The target is a dienelactone hydrolase domain-containing protein from the Terrabacteria group.

Target sequence: MQHTAKVAVMGYCMGGALTVLAAVHVSELDAAVCWYGVPPEAAGDTSTIAIPFQGHFALNDAFFPIDQADALEAKLEAGNVTYECYRYEAQHAFGNENNDIYDPVATQQAWERSLAFLSTHLLANPTANP

Starting nanobody, numbered sequentially along the chain: QVKLEESGGGSVQTGGSLRLTCAASGRTSDLSFMGWFRQAPGKEREFVSGILLLFGITGYADSVKGRFTISRDNAKNTVDLQMNSLKPEDTAIYYCAADEDDDGYDSYDYIAYWGQGTQVTVSS

Predicted complex (target, then binder):
């Protein structure tokens, strides 16, 4: 067997911020997907991320202003990280269907992109295909 | 359980300032969010400002940016909202809010606990 099962991490809000940090600090991960969270720059150097990373950010985010996502993307670019960063005309927690902020269009797009990304980077598992 | 108690509301003229305080008591160690919402007559409750407690990340609604400042005293489990340059449209009942989310990434209902609210009235 040349391949083992691949592992990804995915998170939202503070969990998204923690997902970015996991991508920096946890060498056992194979991919990371972050929704609307950015950790403080002092918590880790995101240019050192060595796994595929996908981010989904809200243009009108009251907690994570979009310039933080811009700074994160600049770090990923500087580190030659394999990454995708998407921006949505939406607010923080746009994926929370129990909130007036919920944006079903942005959520559907982000979810489809998350699934496609994970399929691409986790399909090397010879015993599993999803 | 967590209890939230607001104080500091009142009446001021346009351009004035008020400072709201929210004190949290009970099982506060699991809180991940504290903040403020407001509800004006005939309108829906809206986010004003909050703190994501893990890294102390503050957030503000666009309508209050630059005028309101949120701060936290971890030792006392209190969150203050300093409201400057108040406008008549800031008139509302202000509610303290807290969310006791676990470390999970699946909670989209970020408001588990509410205070009773404190009235802020800004006259022209």
């Amino acid at each position: 067997m040349q391949h083992t099962a691949k592992v990804a991490v995915m998170g939202y809000c503070m969990g998204g911020a923690l997902t970015v940090l996991a991508a920096v600090h946890v060498s056992e991960l194979d991919a990371a997907v972050c929704w609307y969270g950015v950790p403080p720059e002092a918590a880790g150097d995101t240019s050192t991320i060595a796994i595929p990373f996908q981010g989904h950010f809200a243009l009108n985010d009251a907690f994570f202003p979009i310039d933080q996502a811009d700074a994160l993307e600049a770090k990923l670019e500087a580190g030659n990280v394999t990454y995708e960063c998407y921006r949505y005309e939406a607010q923080h927690a746009f994926g929370n269907e129990n909130n007036d902020i919920y944006d079903p269009v942005a959520t559907q797009q982000a979810w489809e992109r998350s699934l496609a990304f994970l399929s691409t980077h986790l399909l090397a598992n010879p015993t599993a295909n999803p | 359980q967590v209890k939230l108690e607001e104080s500091g509301g009142g009446s001021v003229q346009t351009g004035g300032s008020l400072r709201l305080t929210c004190a949290a008591s009970g099982r506060t160690s699991d809180l991940s969010f504290m903040g403020w919402f407001r509800q004006a007559p005939g309108k829906e409750r809206e986010f004003v400002s909050g703190i994501l407690l893990l890294f102390g990340i503050t957030g503000y609604a666009d309508s209050v940016k630059g005028r309101f400042t949120i701060s936290r005293d971890n030792a006392k489990n209190t969150v203050d909202l300093q409201m400057n340059s108040l406008k008549p449209e800031d008139t509302a009942i202000y509610y303290c809010a807290a969310d006791e989310d676990d470390d999970g990434y699946d909670s989209y209902d970020y408001i588990a606990y509410w205070g009773q609210g404190t009235q802020v009235t800004v006259s022209s």

All structures here are computer models, and every effect on binding is predicted from them rather than measured.

## Round 1: I57T

Problem: What does I57T, in the nanobody's CDR2, do to predicted affinity?

Solution: It rises. I57 packs against target M14, F63 and F64, while the smaller, more polar T57 keeps only the two phenylalanines. Binder Y110 also loses contact with target N99. These losses do not explain the gain, but I57T enters the working design.

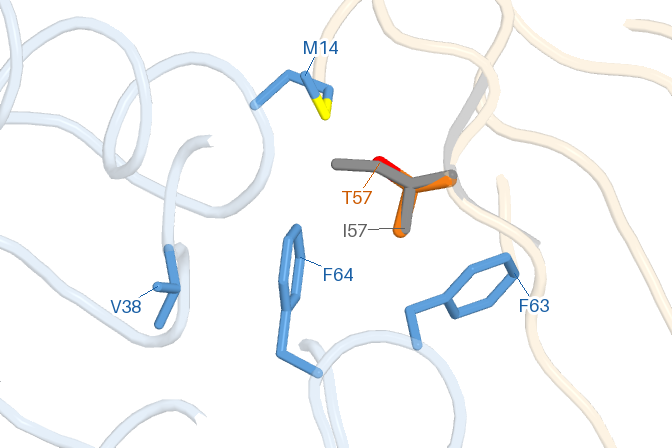
I57T beside target M14, F63 and F64, with the old side chain gray, the new one orange and target residues blue. Throughout, dashed lines are the polar contacts of just the one model drawn; the text counts only contacts that most of the models share.

## Round 2: D103E and D106S

Problem: How does the working design respond to D103E and D106S in CDR3?

Solution: Predicted affinity rises sharply, and both are kept. D103 has no stable contact, but the longer E103 packs against target C13, Y36, A93 and N96 and hydrogen-bonds to Y36, N96 and, through backbone, N99. Where D106 grazes target H92, S106 hydrogen-bonds to N99 and rests on I101. The pose shifts, bringing binder D102 against target C13 and M14, with a hydrogen bond to the M14 backbone. This polar network probably drives the gain, though neither substitution is tested alone.

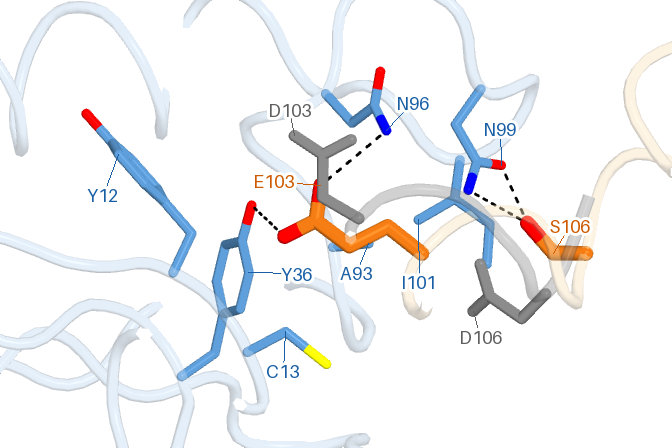
D103E and D106S near target C13, Y36, N96, N99 and I101, with the old binder overlaid on the new pose.

## Round 3: G56S and Y108V

Problem: What follows from G56S in CDR2 with Y108V in CDR3?

Solution: Predicted affinity rises, so both carry forward. Neither position touches the target consistently, before or after, leaving the improvement unexplained by contacts.

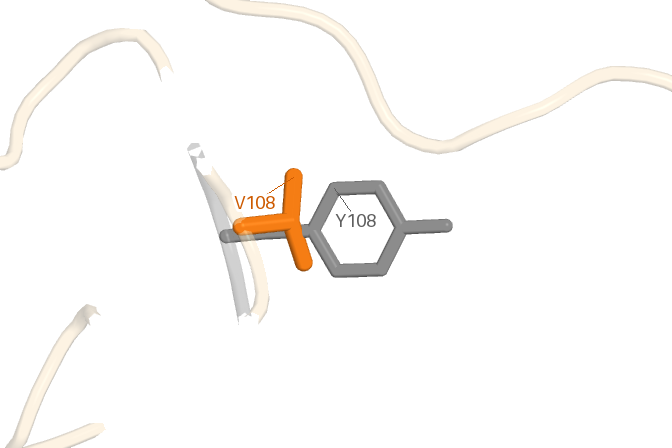
Y108V, with no target residue close enough to draw.

## Round 4: Y105W

Problem: How does Y105W, a larger aromatic in CDR3, fare?

Solution: Predicted affinity falls. Y105 packs against target loop residues F63, H92 and I101 and hydrogen-bonds to the H92 backbone. W105 retains the F63 and H92 packing but loses I101 and the bond, suggesting that ring bulk cannot replace a well-placed hydroxyl. Y105 stays.

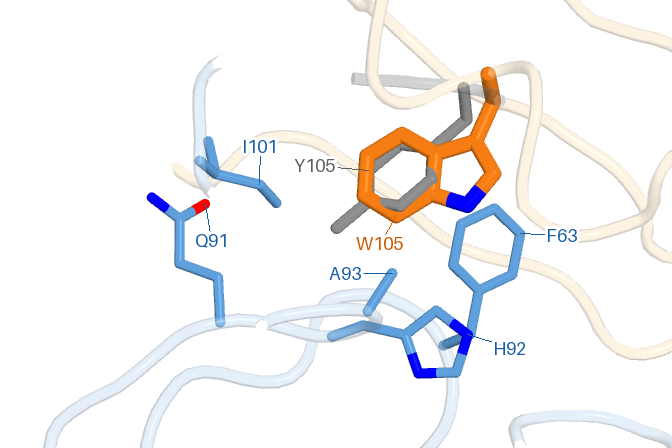
Y105W near target F63, H92 and I101.

## Round 5: Y105F and Y110D

Problem: What happens with Y105F and Y110D, both in CDR3?

Solution: The pair lowers predicted affinity and is dropped. Lacking a hydroxyl, F105 still packs against target F63 and H92 but loses the hydrogen bond and the I101 contact. Y110 rests on target N98, whereas D110 only brushes N98 and N99. The missing bond echoes round 4, although either substitution could contribute.

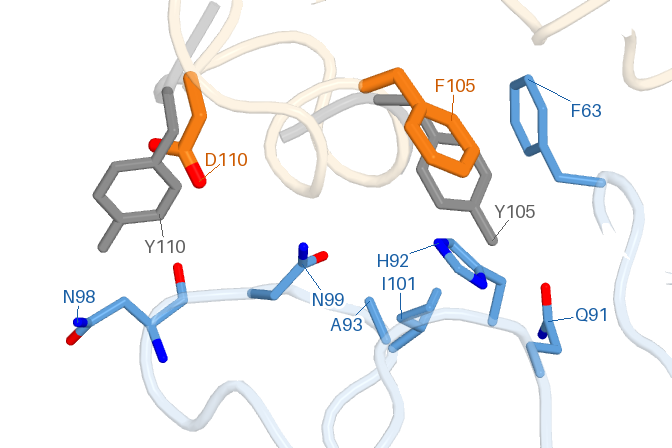
Y105F and Y110D near target F63, H92, N98, N99 and I101.

## Round 6: Y105L

Problem: What is the effect of the aliphatic substitution Y105L?

Solution: Predicted affinity falls, and Y105 remains. Of tyrosine's target partners, L105 keeps only F63. Binder E103 also loses its packing against target C13 and Y36, and its N96 hydrogen bond gives way to packing. Binder S107 gains a bond to target D100, apparently too little to compensate. Tyrosine may help position the surrounding loop.

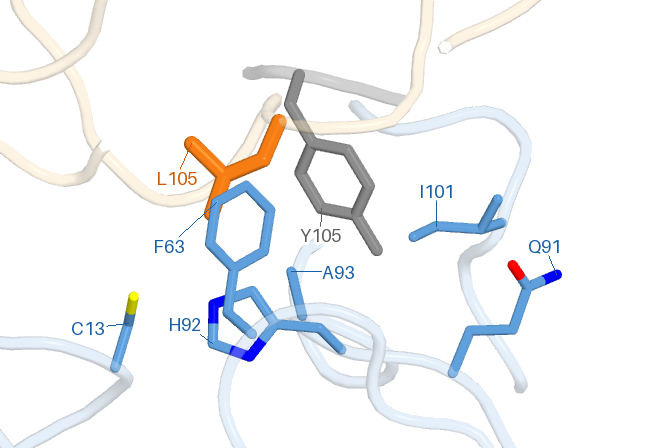
Y105L near target C13, F63, H92 and I101.

## Round 7: G59P

Problem: Which way does G59P in CDR2 move predicted affinity?

Solution: It falls steeply, so G59 stays. Glycine skims target A62 and F63, and proline packs against F63. However, binder T57 loses target F63 and F64, and binder Y60 loses its backbone-to-backbone hydrogen bond with target A62. Proline's rigid ring probably distorts this stretch.

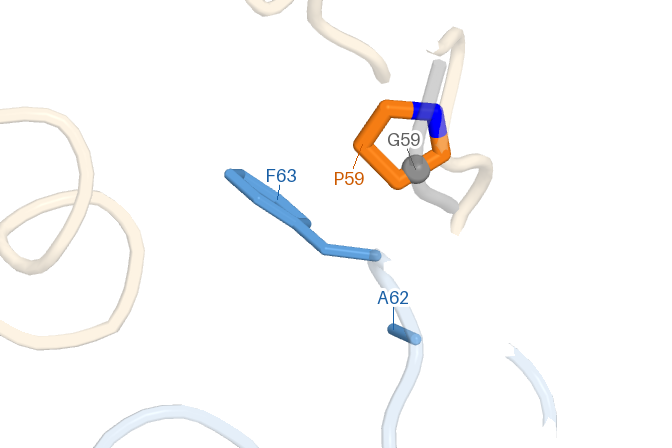
G59P beside target A62 and F63.

## Round 8: L54I and D102Y

Problem: What comes of L54I in CDR2 with D102Y in CDR3?

Solution: A large fall in predicted affinity rules out the pair. L54 contacts the target's helical M14 and L18, but the differently branched I54 reaches only M14. Y102 packs against target F63, abandoning aspartate's C13 and M14 contacts and backbone hydrogen bond. Binder E103 loses target C13 and Y36, while binder S107 gains packing against target D100. Both the nonpolar fit and the polar network appear to suffer.

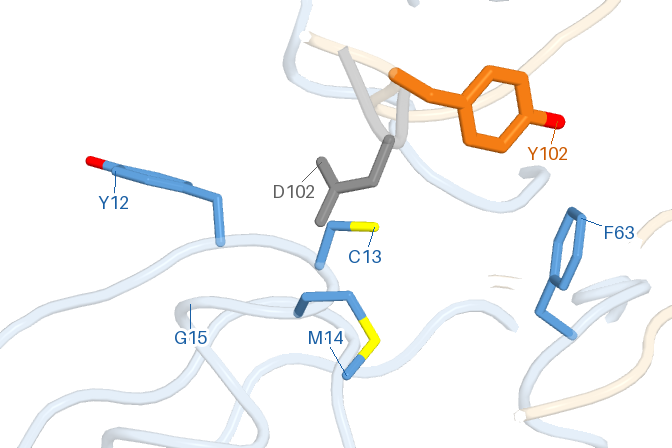
D102Y near target C13, M14 and F63.

## Round 9: G104R and Y110R

Problem: How do the CDR3 substitutions G104R and Y110R fare?

Solution: Predicted affinity rises, and both join the working design. G104 has no lasting contact, and R104 merely grazes target N99. R110 touches target N98 more lightly than Y110 does. Binder S107 gains a hydrogen bond to the target D100 backbone. That bond may help, as may positive charge near an acidic target, but neither arginine forms a salt bridge.

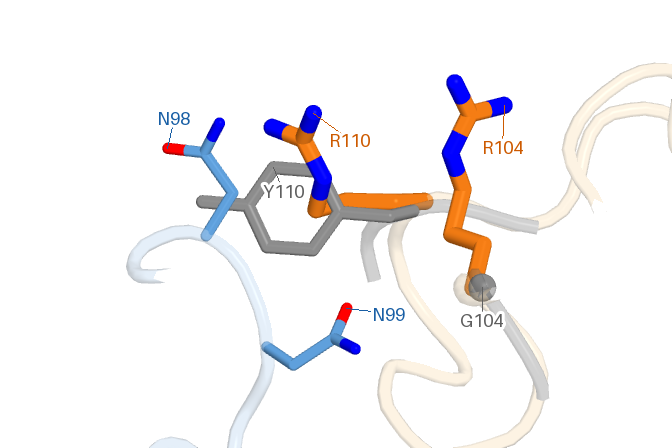
G104R and Y110R near target N98 and N99.

## Round 10: G50R and S107H

Problem: What results from G50R in CDR2 with S107H in CDR3?

Solution: Predicted affinity falls sharply, and neither is kept. Beforehand, G50 lightly touches target F63, and S107 hydrogen-bonds to the backbone of target N98 and D100. The variant cannot be placed reliably on the target, so its contacts are unknown. Crowding at either small residue's site is plausible but unproven.

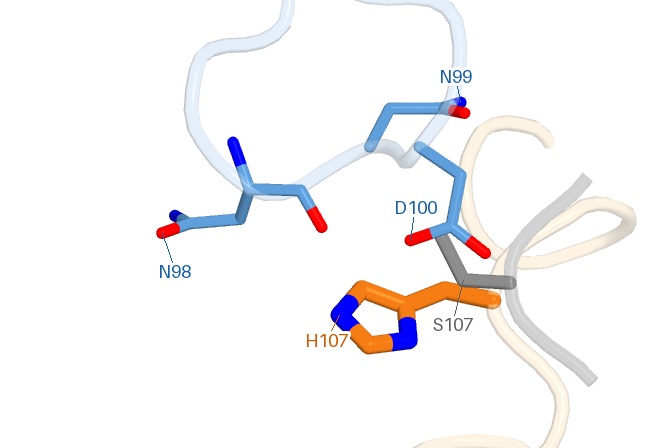
S107H near target N98, N99 and D100.

## Round 11: I51W and F55W

Problem: What do I51W and F55W do in CDR2?

Solution: They bring a steep fall in predicted affinity and are discarded. Position 51 only brushes target F63 either way. W55 keeps phenylalanine's target partners, M14, A17, L18, L21 and P40, and adds P39. The contacts do not explain the loss, though either bulky ring might strain the loop.

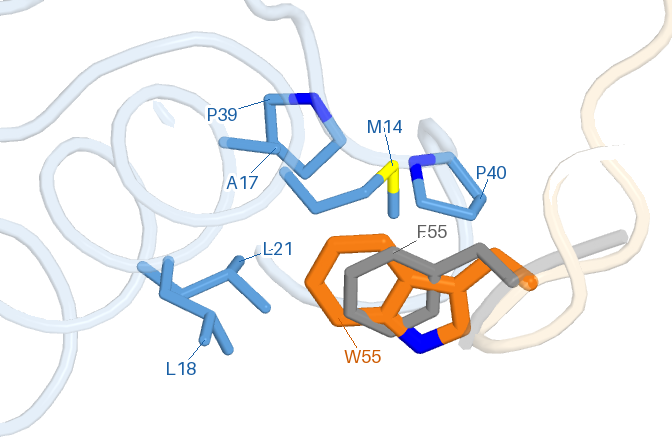
F55W near target M14, A17, L18, L21, P39 and P40.

## Round 12: I51T and D102E

Problem: How does predicted affinity respond to I51T in CDR2 with D102E in CDR3?

Solution: It falls, leaving the working design unchanged. T51, like I51, skims target F63. E102 preserves aspartate's packing against target C13 and M14 and its backbone hydrogen bond. Elsewhere, binder S106 gains a bond to target N99, but binder F55 loses target A17 and binder E103 loses packing against target Y36. The longer acid may displace its neighbor, although I51T could also matter.

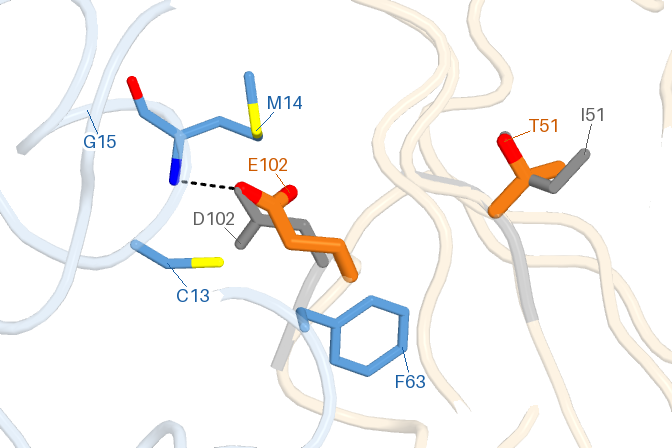
I51T and D102E near target C13, M14 and F63.

## Round 13: G50P and L54I

Problem: What is the outcome of G50P with L54I in CDR2?

Solution: Predicted affinity falls a long way, and both are set aside. P50 presses on target F63, which glycine only grazes, while binder F33 and F47 lose their contacts with it. Proline seems to displace these aromatic partners. I54 again keeps target M14 but misses L18, so the cost may be shared. Binder S106 gains a hydrogen bond to target N99, evidently not enough.

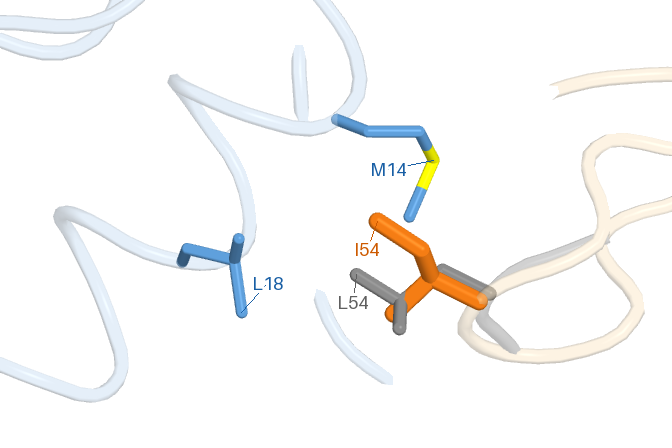
L54I beside target M14 and L18.

## Round 14: L52W and F55W

Problem: What happens when CDR2 carries L52W and F55W?

Solution: The fall in predicted affinity is large, so neither carries forward. L52 packs against target M14, F63 and F64. W52 trades F64 for C13, and binder T57 loses target F63. W55 again adds target P39. This nonpolar surface seems to suit the smaller originals, although F55W is never tested alone.

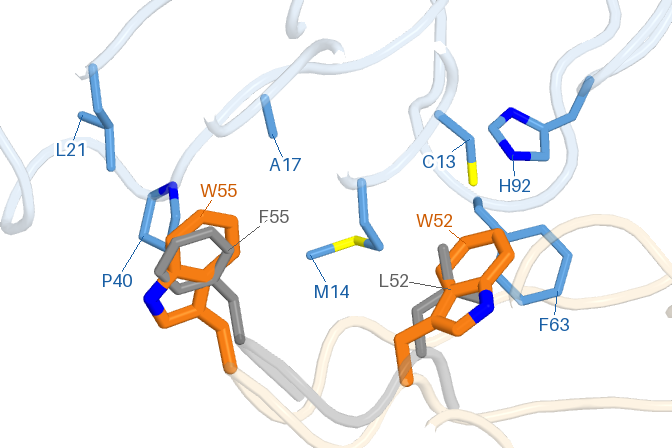
L52W and F55W near target C13, M14, L21, P40 and F63.

## Round 15: D102E and S106L

Problem: How does D102E fare alongside S106L in CDR3?

Solution: Predicted affinity falls, and the pair is dropped. E102 retains aspartate's contacts, and L106 rests on target I101 as serine does. Yet binder E103 again loses packing against target Y36, and binder Y105 loses its bond to the target H92 backbone. The repeated Y36 loss hints that aspartate's length fits better, without clearing S106L.

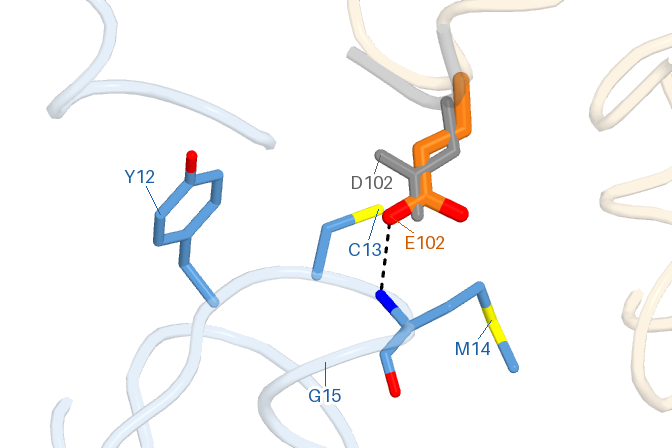
D102E near target C13 and M14.

## Round 16: Y105R

Problem: What does Y105R, a positive charge in CDR3, do?

Solution: Predicted affinity falls sharply, so Y105 stays. Tyrosine packs against target F63 and H92 and hydrogen-bonds to the H92 backbone, whereas R105 holds no consistent contact. Binder F55 loses target A17, while binder S106 gains a bond to target N99. Flexible arginine apparently replaces neither ring nor hydroxyl.

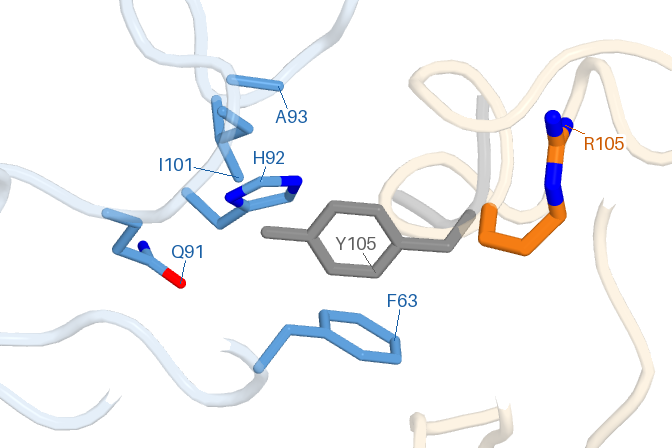
Y105R near target F63, H92 and I101.

## What the predictions favor

The best design, from round 9, carries G56S, I57T, D103E, G104R, D106S, Y108V and Y110R. Its interface is modelled confidently, with predicted affinity far above the start.

Final sequence: QVKLEESGGGSVQTGGSLRLTCAASGRTSDLSFMGWFRQAPGKEREFVSGILLLFSTTGYADSVKGRFTISRDNAKNTVDLQMNSLKPEDTAIYYCAADEDDERYSSVDRIAYWGQGTQVTVSS

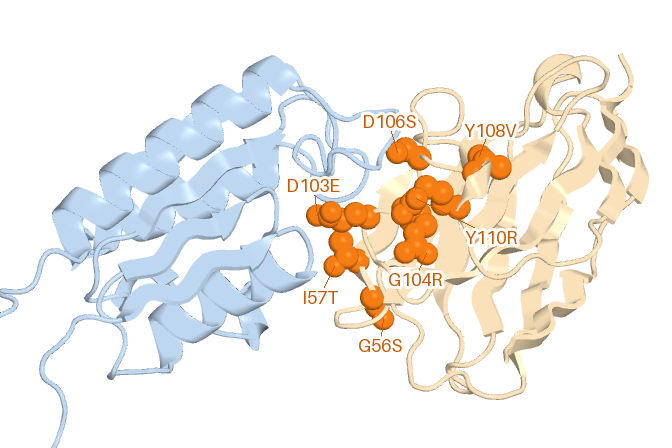
The final complex, with the target pale blue, the binder pale orange and side chains that differ from the start as orange spheres.

The predictions favor moderately sized nonpolar side chains at binder L52, L54 and F55, covering the target surface around M14, L18 and F63. Binder F33, F47 and T57 also meet target F63, while binder Y60 pairs its backbone with target A62.

In CDR3, they favor a short acid at 102 for the target M14 backbone, a longer acid at 103 to reach target Y36 and N96, and serines at 106 and 107 along the target's N98 to I101 loop. Position 105 prefers tyrosine, which alone among the residues tried both packs against target F63 and bonds to the H92 backbone.

The models argue against replacing Y105 or putting proline at 59. Less certainly, since the substitutions come paired, they disfavor larger residues at 50, 102, 106 and 107, tryptophan at 51, 52 or 55, and isoleucine at 54.